The target is the bacteriocin immunity protein from Companilactobacillus.

Target sequence: MSNEKKMAELAKINELLEKLNKSVSKDDMSVKSAIQATYNQINKPEKDTQKYKQVPEAVQDLNRKLQNMAVAKKYHFSEEQNKVLNQLQSSSRGSLLGGSIGIINGAVFH

Starting minibinder sequence: MNEYEKLMAWIASFMLNTIRQIIKYKKIKKELEKKLEEDPENEELQEELKLTKRLIDQLTSHFKEYLPKYKEAEPENLKYKAKTQ

Predicted complex (target, then binder):
Amino acid sequence: MSNEKKMAELAKINELLEKLNKSVSKDDMSVKSAIQATYNQINKPEKDTQKYKQVPEAVQDLNRKLQNMAVAKKYHFSEEQNKVLNQLQSSSRGSLLGGSIGIINGAVFH
Amino acid sequence: MNEYEKLMAWIASFMLNTIRQIIKYKKIKKELEKKLEEDPENEELQEELKLTKRLIDQLTSHFKEYLPKYKEAEPENLKYKAKTQ
Repeated sequence: MSNEKKMAELAKINELLEKLNKSVSKDDMSVKSAIQATYNQINKPEKDTQKYKQVPEAVQDLNRKLQNMAVAKKYHFSEEQNKVLNQLQSSSRGSLLGGSIGIINGAVFH
Repeated sequence: MNEYEKLMAWIASFMLNTIRQIIKYKKIKKELEKKLEEDPENEELQEELKLTKRLIDQLTSHFKEYLPKYKEAEPENLKYKAKTQ
């Protein structure tokens, strides 16, 4: 995969993380903290190629944390938030992550 | 749907999603292993394989975390249904 393609995917991931963060109330500190930790993990390296390598594990770790909060009934995700989470998962590292697997869990959204 | 049925549906959905991701990453792992047979000194492929293996381990751990939660919710759902019937 070309560096240009990797940079575009990284930019999309960061856009989705920012969108998710803006949709979450400041009072929901655990969710805010999980999103921030994911952003920091991805963007801590200085080189974009190293940032790109962080994306699959960082997004899966975020998915794990948020799903655990939903199962524990500590947070209820809105339709908008679930849509962004799905886009985040499907945008994570193309062929390696297999696209749209992940956060589209039909029962959670209804 | 009662609260316990919703919880069981969430956990089942999460487990199903996790298994689907494991299957896809195992397929990617096999493809990377084949590419490395043809180009064994390719450091980018070596690193991608290590990442893929680590991600499979994380997903497997995540799946194992949900199984007891599902099993805990099942008796509570049965108790709820017995009380409401």

Every structure and binding outcome described here is computed rather than measured.

## Round 1: S61Q

Problem: How does S61Q, in binder helix 2, compare with the starting design, the first reference?

Solution: It ranks about the same and is not kept. S61 hydrogen-bonds to target R64, while Q61 finds no lasting partner, suggesting that this bond contributes little.

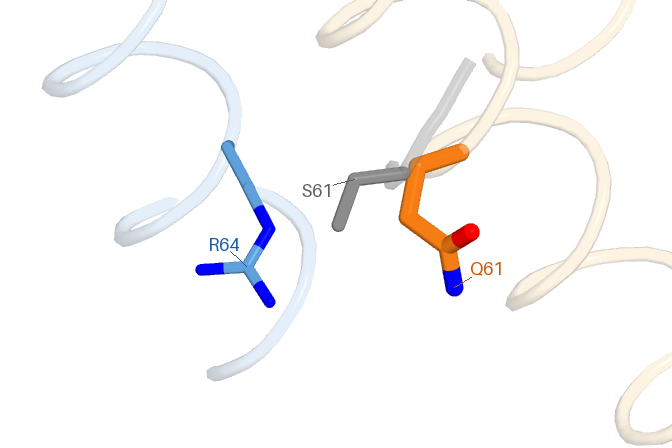
S61Q beside target R64, with the old side chain gray, the new one orange and the target blue. Here and below, any dashes link polar atoms that lie close in one sampled model; only those that persist from model to model count as bonds in the text.

## Round 2: A9I and F14Y

Problem: What do A9I and F14Y do together in binder helix 1?

Solution: Predicted affinity falls, so both are dropped. A9 has no regular target contact, whereas F14 rests against target Q67 and V71. The variant cannot be placed reliably on the target, and neither swap can be blamed alone.

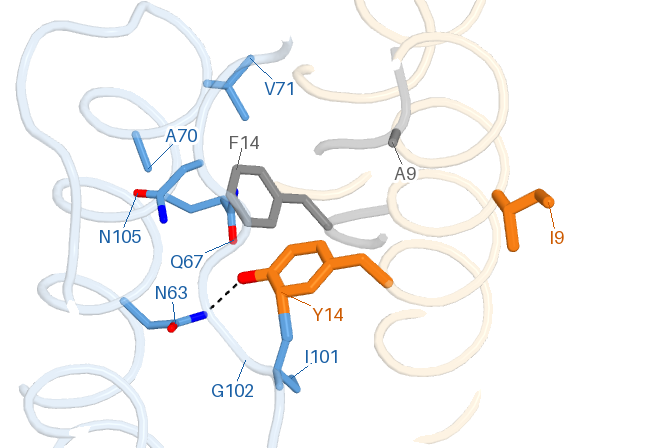
A9I and F14Y with target N63, Q67, A70, V71 and I101.

## Round 3: F14Q

Problem: How does the binder fare with F14Q alone?

Solution: It ranks worse, and the reference stays. The variant's placement is uncertain, but polar glutamine is probably a poor substitute for the ring that covers target Q67 and V71.

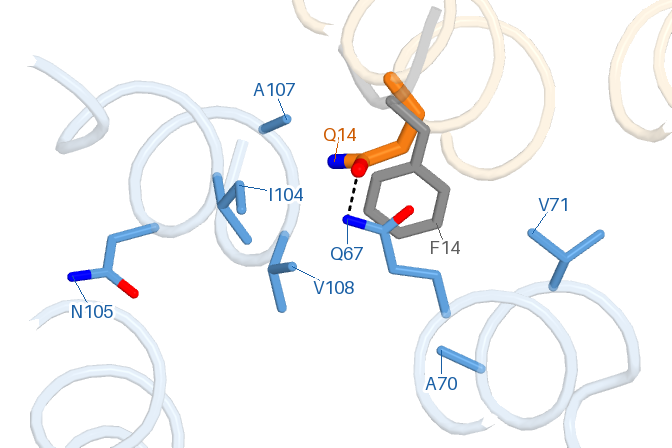
F14Q with target residues including Q67, A70 and V71.

## Round 4: Y66T

Problem: What follows from shortening a helix 2 side chain with Y66T?

Solution: Predicted affinity holds level, and the swap is set aside. Hydrogen bonds to target Q67 and N68 disappear, but the binder shifts and its K69 meets target V71, possibly compensating.

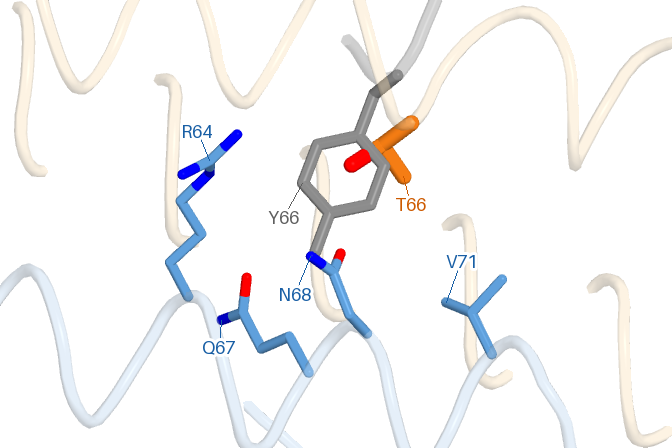
Y66T with target R64, Q67, N68 and V71.

## Round 5: K24Q

Problem: K24Q removes a positive charge from helix 1. What happens?

Solution: Predicted affinity rises sharply, making this the new reference. K24 hydrogen-bonds to the backbone of target G98, whereas Q24 lies against target R93. The binder repositions, bringing its E31, L32 and K35 onto target loop residue L97. Removing a positive charge plausibly eases the approach to the positive R93.

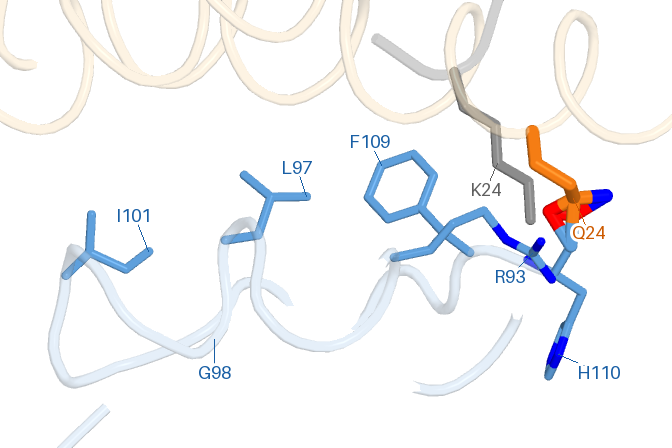
K24Q with target residues including R93, L97, G98 and I101.

## Round 6: W10L

Problem: How does W10L, trading a large ring for leucine in helix 1, rank?

Solution: It ranks better and is carried forward. Both side chains contact target A70, so the contacts alone do not explain the gain. The smaller leucine may fit this nonpolar spot more easily.

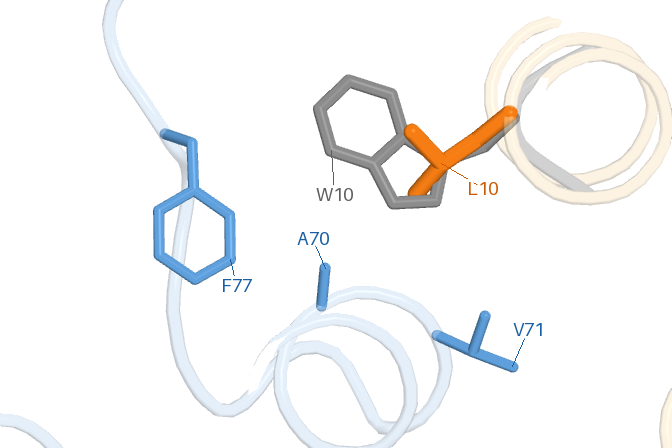
W10L with target A70, V71 and F77.

## Round 7: T18Y

Problem: What is the effect of T18Y in helix 1?

Solution: The swap is predicted to destabilize the complex and is dropped. T18 only grazes target Q67, while Y18 hydrogen-bonds to it. However, the binder shifts: helix 2 gains contacts, but F14, N17 and Q24 lose theirs with target A70, Q89 and R93, respectively. The bulky ring may pry helix 1 away.

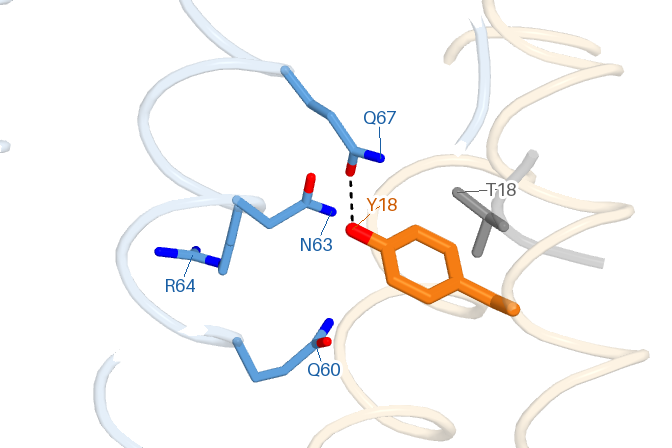
T18Y with target Q60, N63, R64 and Q67.

## Round 8: S61E

Problem: Does adding a negative charge to helix 2 with S61E matter?

Solution: The ranking hardly moves, and S61 stays. Glutamate could pair with target R64, yet it only brushes that residue, giving up serine's hydrogen bond. Binder I28 gains contact with target R93, with no net benefit.

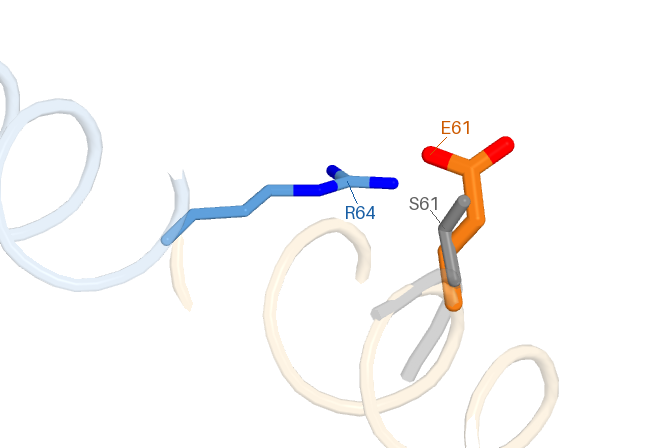
S61E beside target R64.

## Round 9: L59Y and Y66L

Problem: What results from combining L59Y and Y66L in helix 2?

Solution: The pair is predicted to stabilize the complex, and both join the reference. Y59 leans on target Q60, as leucine does. L66 gives up tyrosine's hydrogen bond to target Q67 and only skims target V71. Binder N17 now bonds to Q67 and L51 meets target E57, while binder Q58 trades its bond to Q60 for packing and H62 packs less against Q67. The overall fit may improve, but neither swap can be credited alone.

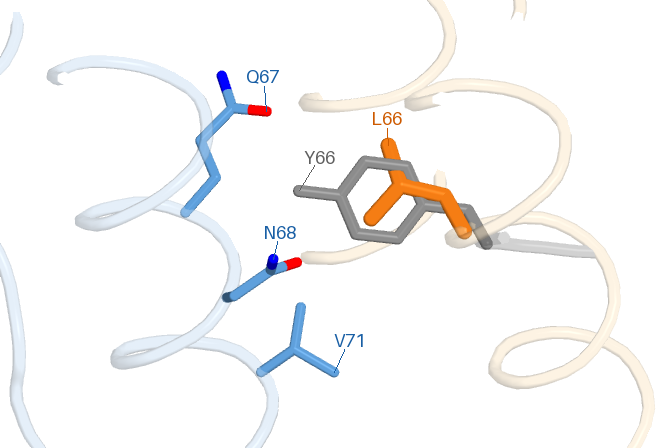
Y66L with target Q67, N68 and V71.

## Round 10: E31Q and L45A

Problem: How do E31Q in helix 1 and L45A in helix 2 fare together?

Solution: They rank level with the reference and are not kept. Q31 retains contact with target I101 but loses L97, and position 45 trades a faint touch on target L97 for one on S100. New contacts from binder L32, E44 and E48 to target residues 99–101 may offset this.

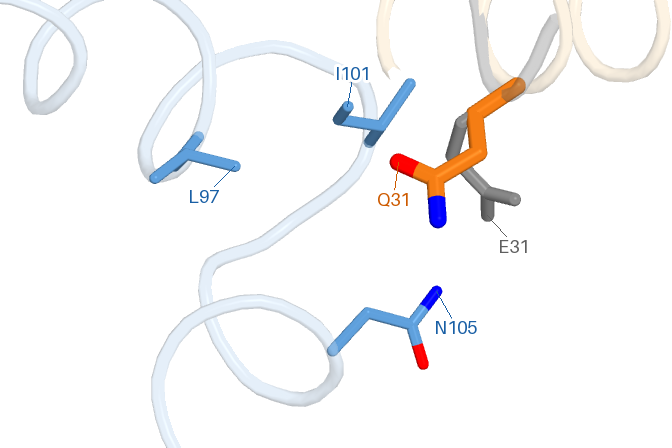
E31Q with target L97, I101 and N105.

## Round 11: H62Q and E65Q

Problem: What do H62Q and E65Q do in helix 2?

Solution: They are expected neither to help nor to hurt, so the reference stands. Q62 preserves histidine's contact with target R64 and its hydrogen bond to target Q67. Q65 loses the salt bridge to R64 and the bond to target N68, and binder S61 releases R64. Those lost links appear dispensable.

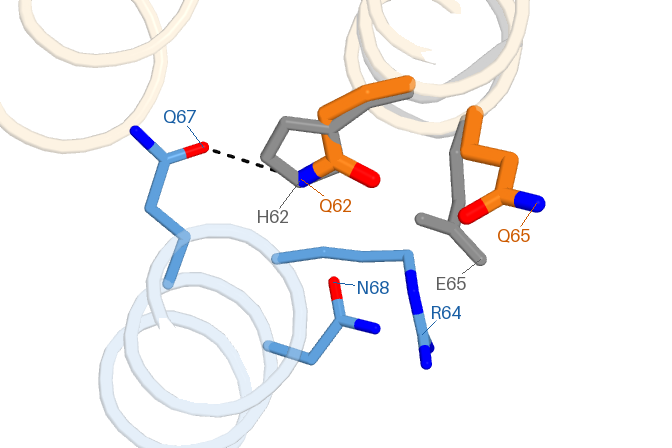
H62Q and E65Q with target R64, Q67 and N68.

## Round 12: E48M and H62Y

Problem: Where does a binder with E48M and H62Y in helix 2 rank?

Solution: It roughly ties, and neither swap is retained. M48 stays against target L96 and reaches K53, but loses glutamate's bond to the target's L97 backbone. Y62 still engages target R64 and Q67. Gains elsewhere at target K53 and E57 may balance losses at Q67 and V71.

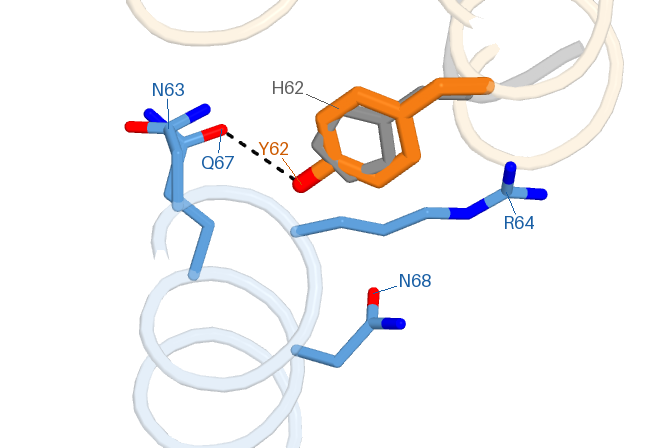
H62Y with target N63, R64, Q67 and N68.

## Round 13: K27Q

Problem: K27Q removes another positive charge from helix 1. What follows?

Solution: Predicted affinity is essentially unchanged, and K27 remains. Neither side chain holds a target contact, so charge removal seems to matter only at particular sites.

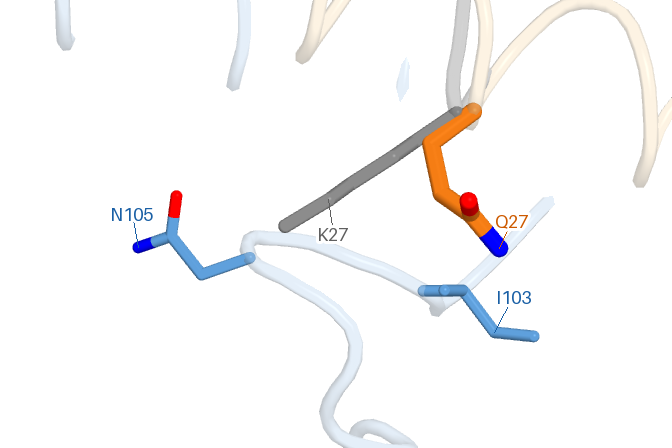
K27Q with target I103 and N105.

## Round 14: E65Q

Problem: What does E65Q do by itself in helix 2?

Solution: It ranks about the same and is left out. Q65 keeps the hydrogen bond to target N68, but the salt bridge to target R64 goes, as does binder S61's bond to R64. This again suggests that the charge pair adds little.

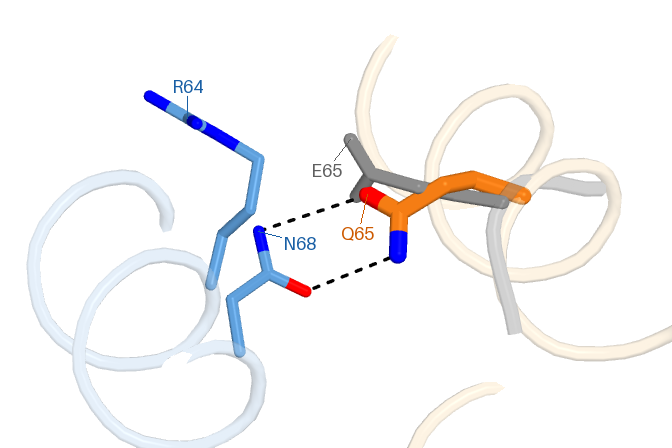
E65Q with target R64 and N68.

## Round 15: L45Q

Problem: How does the polar swap L45Q, early in helix 2, compare?

Solution: The ranking stays level, and the reference is unchanged. Leucine only grazes target L97 and glutamine has no consistent partner, so there is probably little to lose.

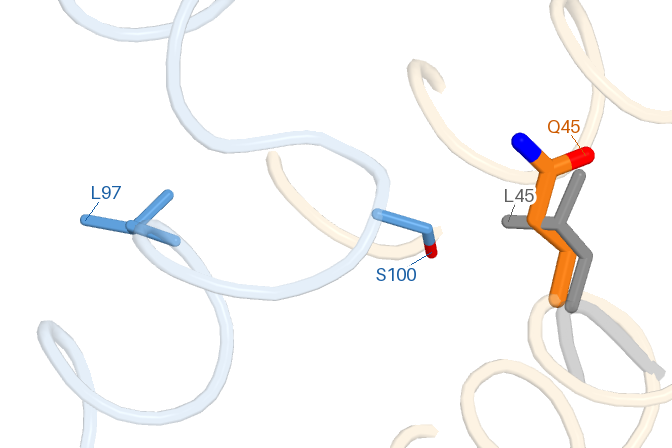
L45Q with target L97 and S100.

## Round 16: E47D

Problem: What happens when E47D shortens an acidic side chain in helix 2?

Solution: Predicted affinity scarcely changes, and E47 stays. Aspartate loses the salt bridge to target K53. Elsewhere, binder Q58 gains packing against target E57 and binder E31 leaves target I101. The bridge appears to be a minor contributor.

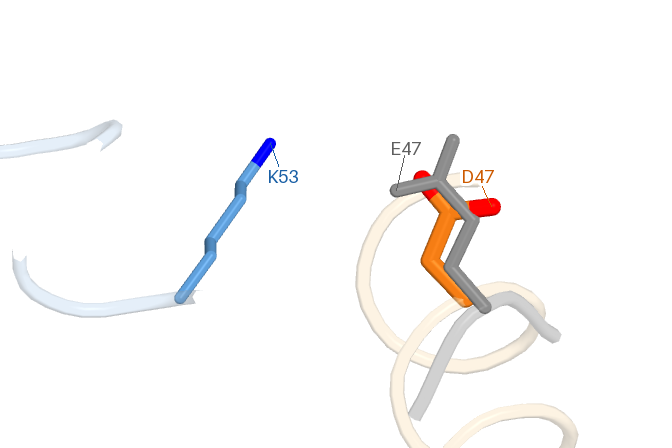
E47D beside target K53.

## Round 17: L7Y

Problem: How does L7Y, near the start of helix 1, fare?

Solution: It is expected to make little difference and is not adopted. Tyrosine keeps leucine's contact with target V71, bonds to its backbone and reaches target K73. Binder I11 loses V71, however, which may cancel the gain.

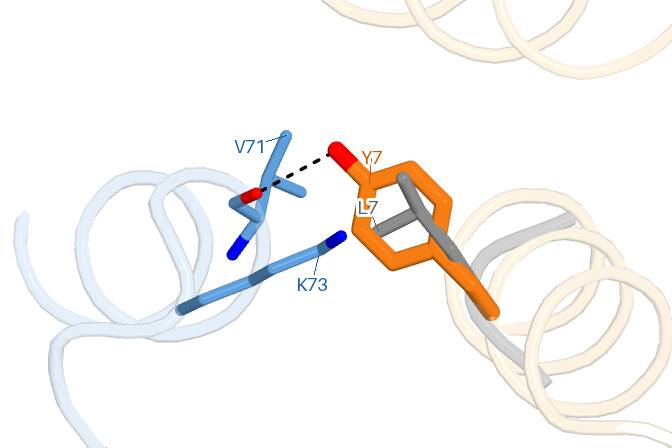
L7Y with target V71 and K73.

## Round 18: Q24D

Problem: What comes of making helix 1 more negative with Q24D?

Solution: The variant ranks alongside the reference, which keeps Q24. Aspartate stays against target R93 and adds a salt bridge to it. Since neutral and acidic residues perform alike, avoiding lysine's charge or length seems more important than pairing with R93.

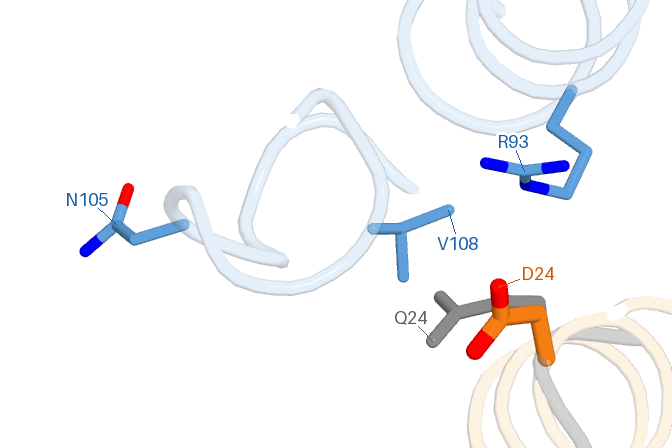
Q24D with target R93, N105 and V108.

## The best design

The best design comes from round 9 and carries W10L, K24Q, L59Y and Y66L. It ranks far better than the start, and its interface is predicted with confidence.

Final sequence: MNEYEKLMALIASFMLNTIRQIIQYKKIKKELEKKLEEDPENEELQEELKLTKRLIDQYTSHFKELLPKYKEAEPENLKYKAKTQ

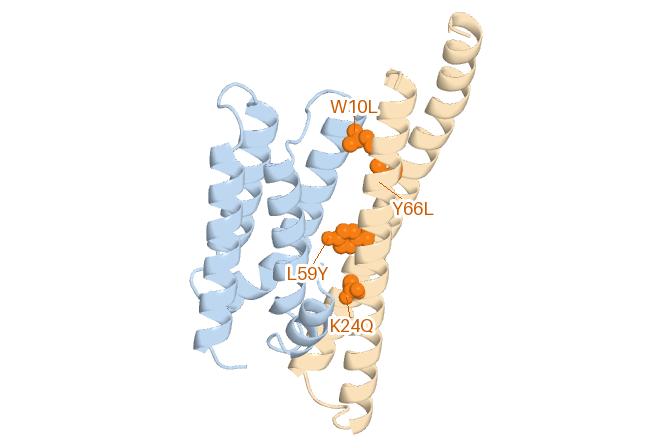
The final complex, with the target pale blue, the binder pale orange and side chains that differ from the start as orange spheres.

## What the predictions favor

On helix 1, the predictions favor nonpolar residues at binder positions 7, 10, 11 and 14, covering the target patch around A70 and V71. Leucine is preferred to tryptophan at 10, and phenylalanine to glutamine at 14. Binder N17 and Q21 supply hydrogen bonds. Position 24, the site of the largest gain, suits glutamine or aspartate facing target R93, while binder Y25, I28, E31, L32 and K35 cover the region of target L96 and L97.

On helix 2, binder L51, L55, Q58 and Y59 line the target from P56 to Q60, with Y59 and L66 favored as a pair. Position 62 reaches target R64 and Q67 as histidine or, in paired swaps, as glutamine or tyrosine. The polar links from binder positions 47, 61 and 65 appear to add little predicted affinity.

The predictions argue against lysine at binder position 24, a bulky tyrosine at 18, glutamine at 14, and A9I combined with F14Y.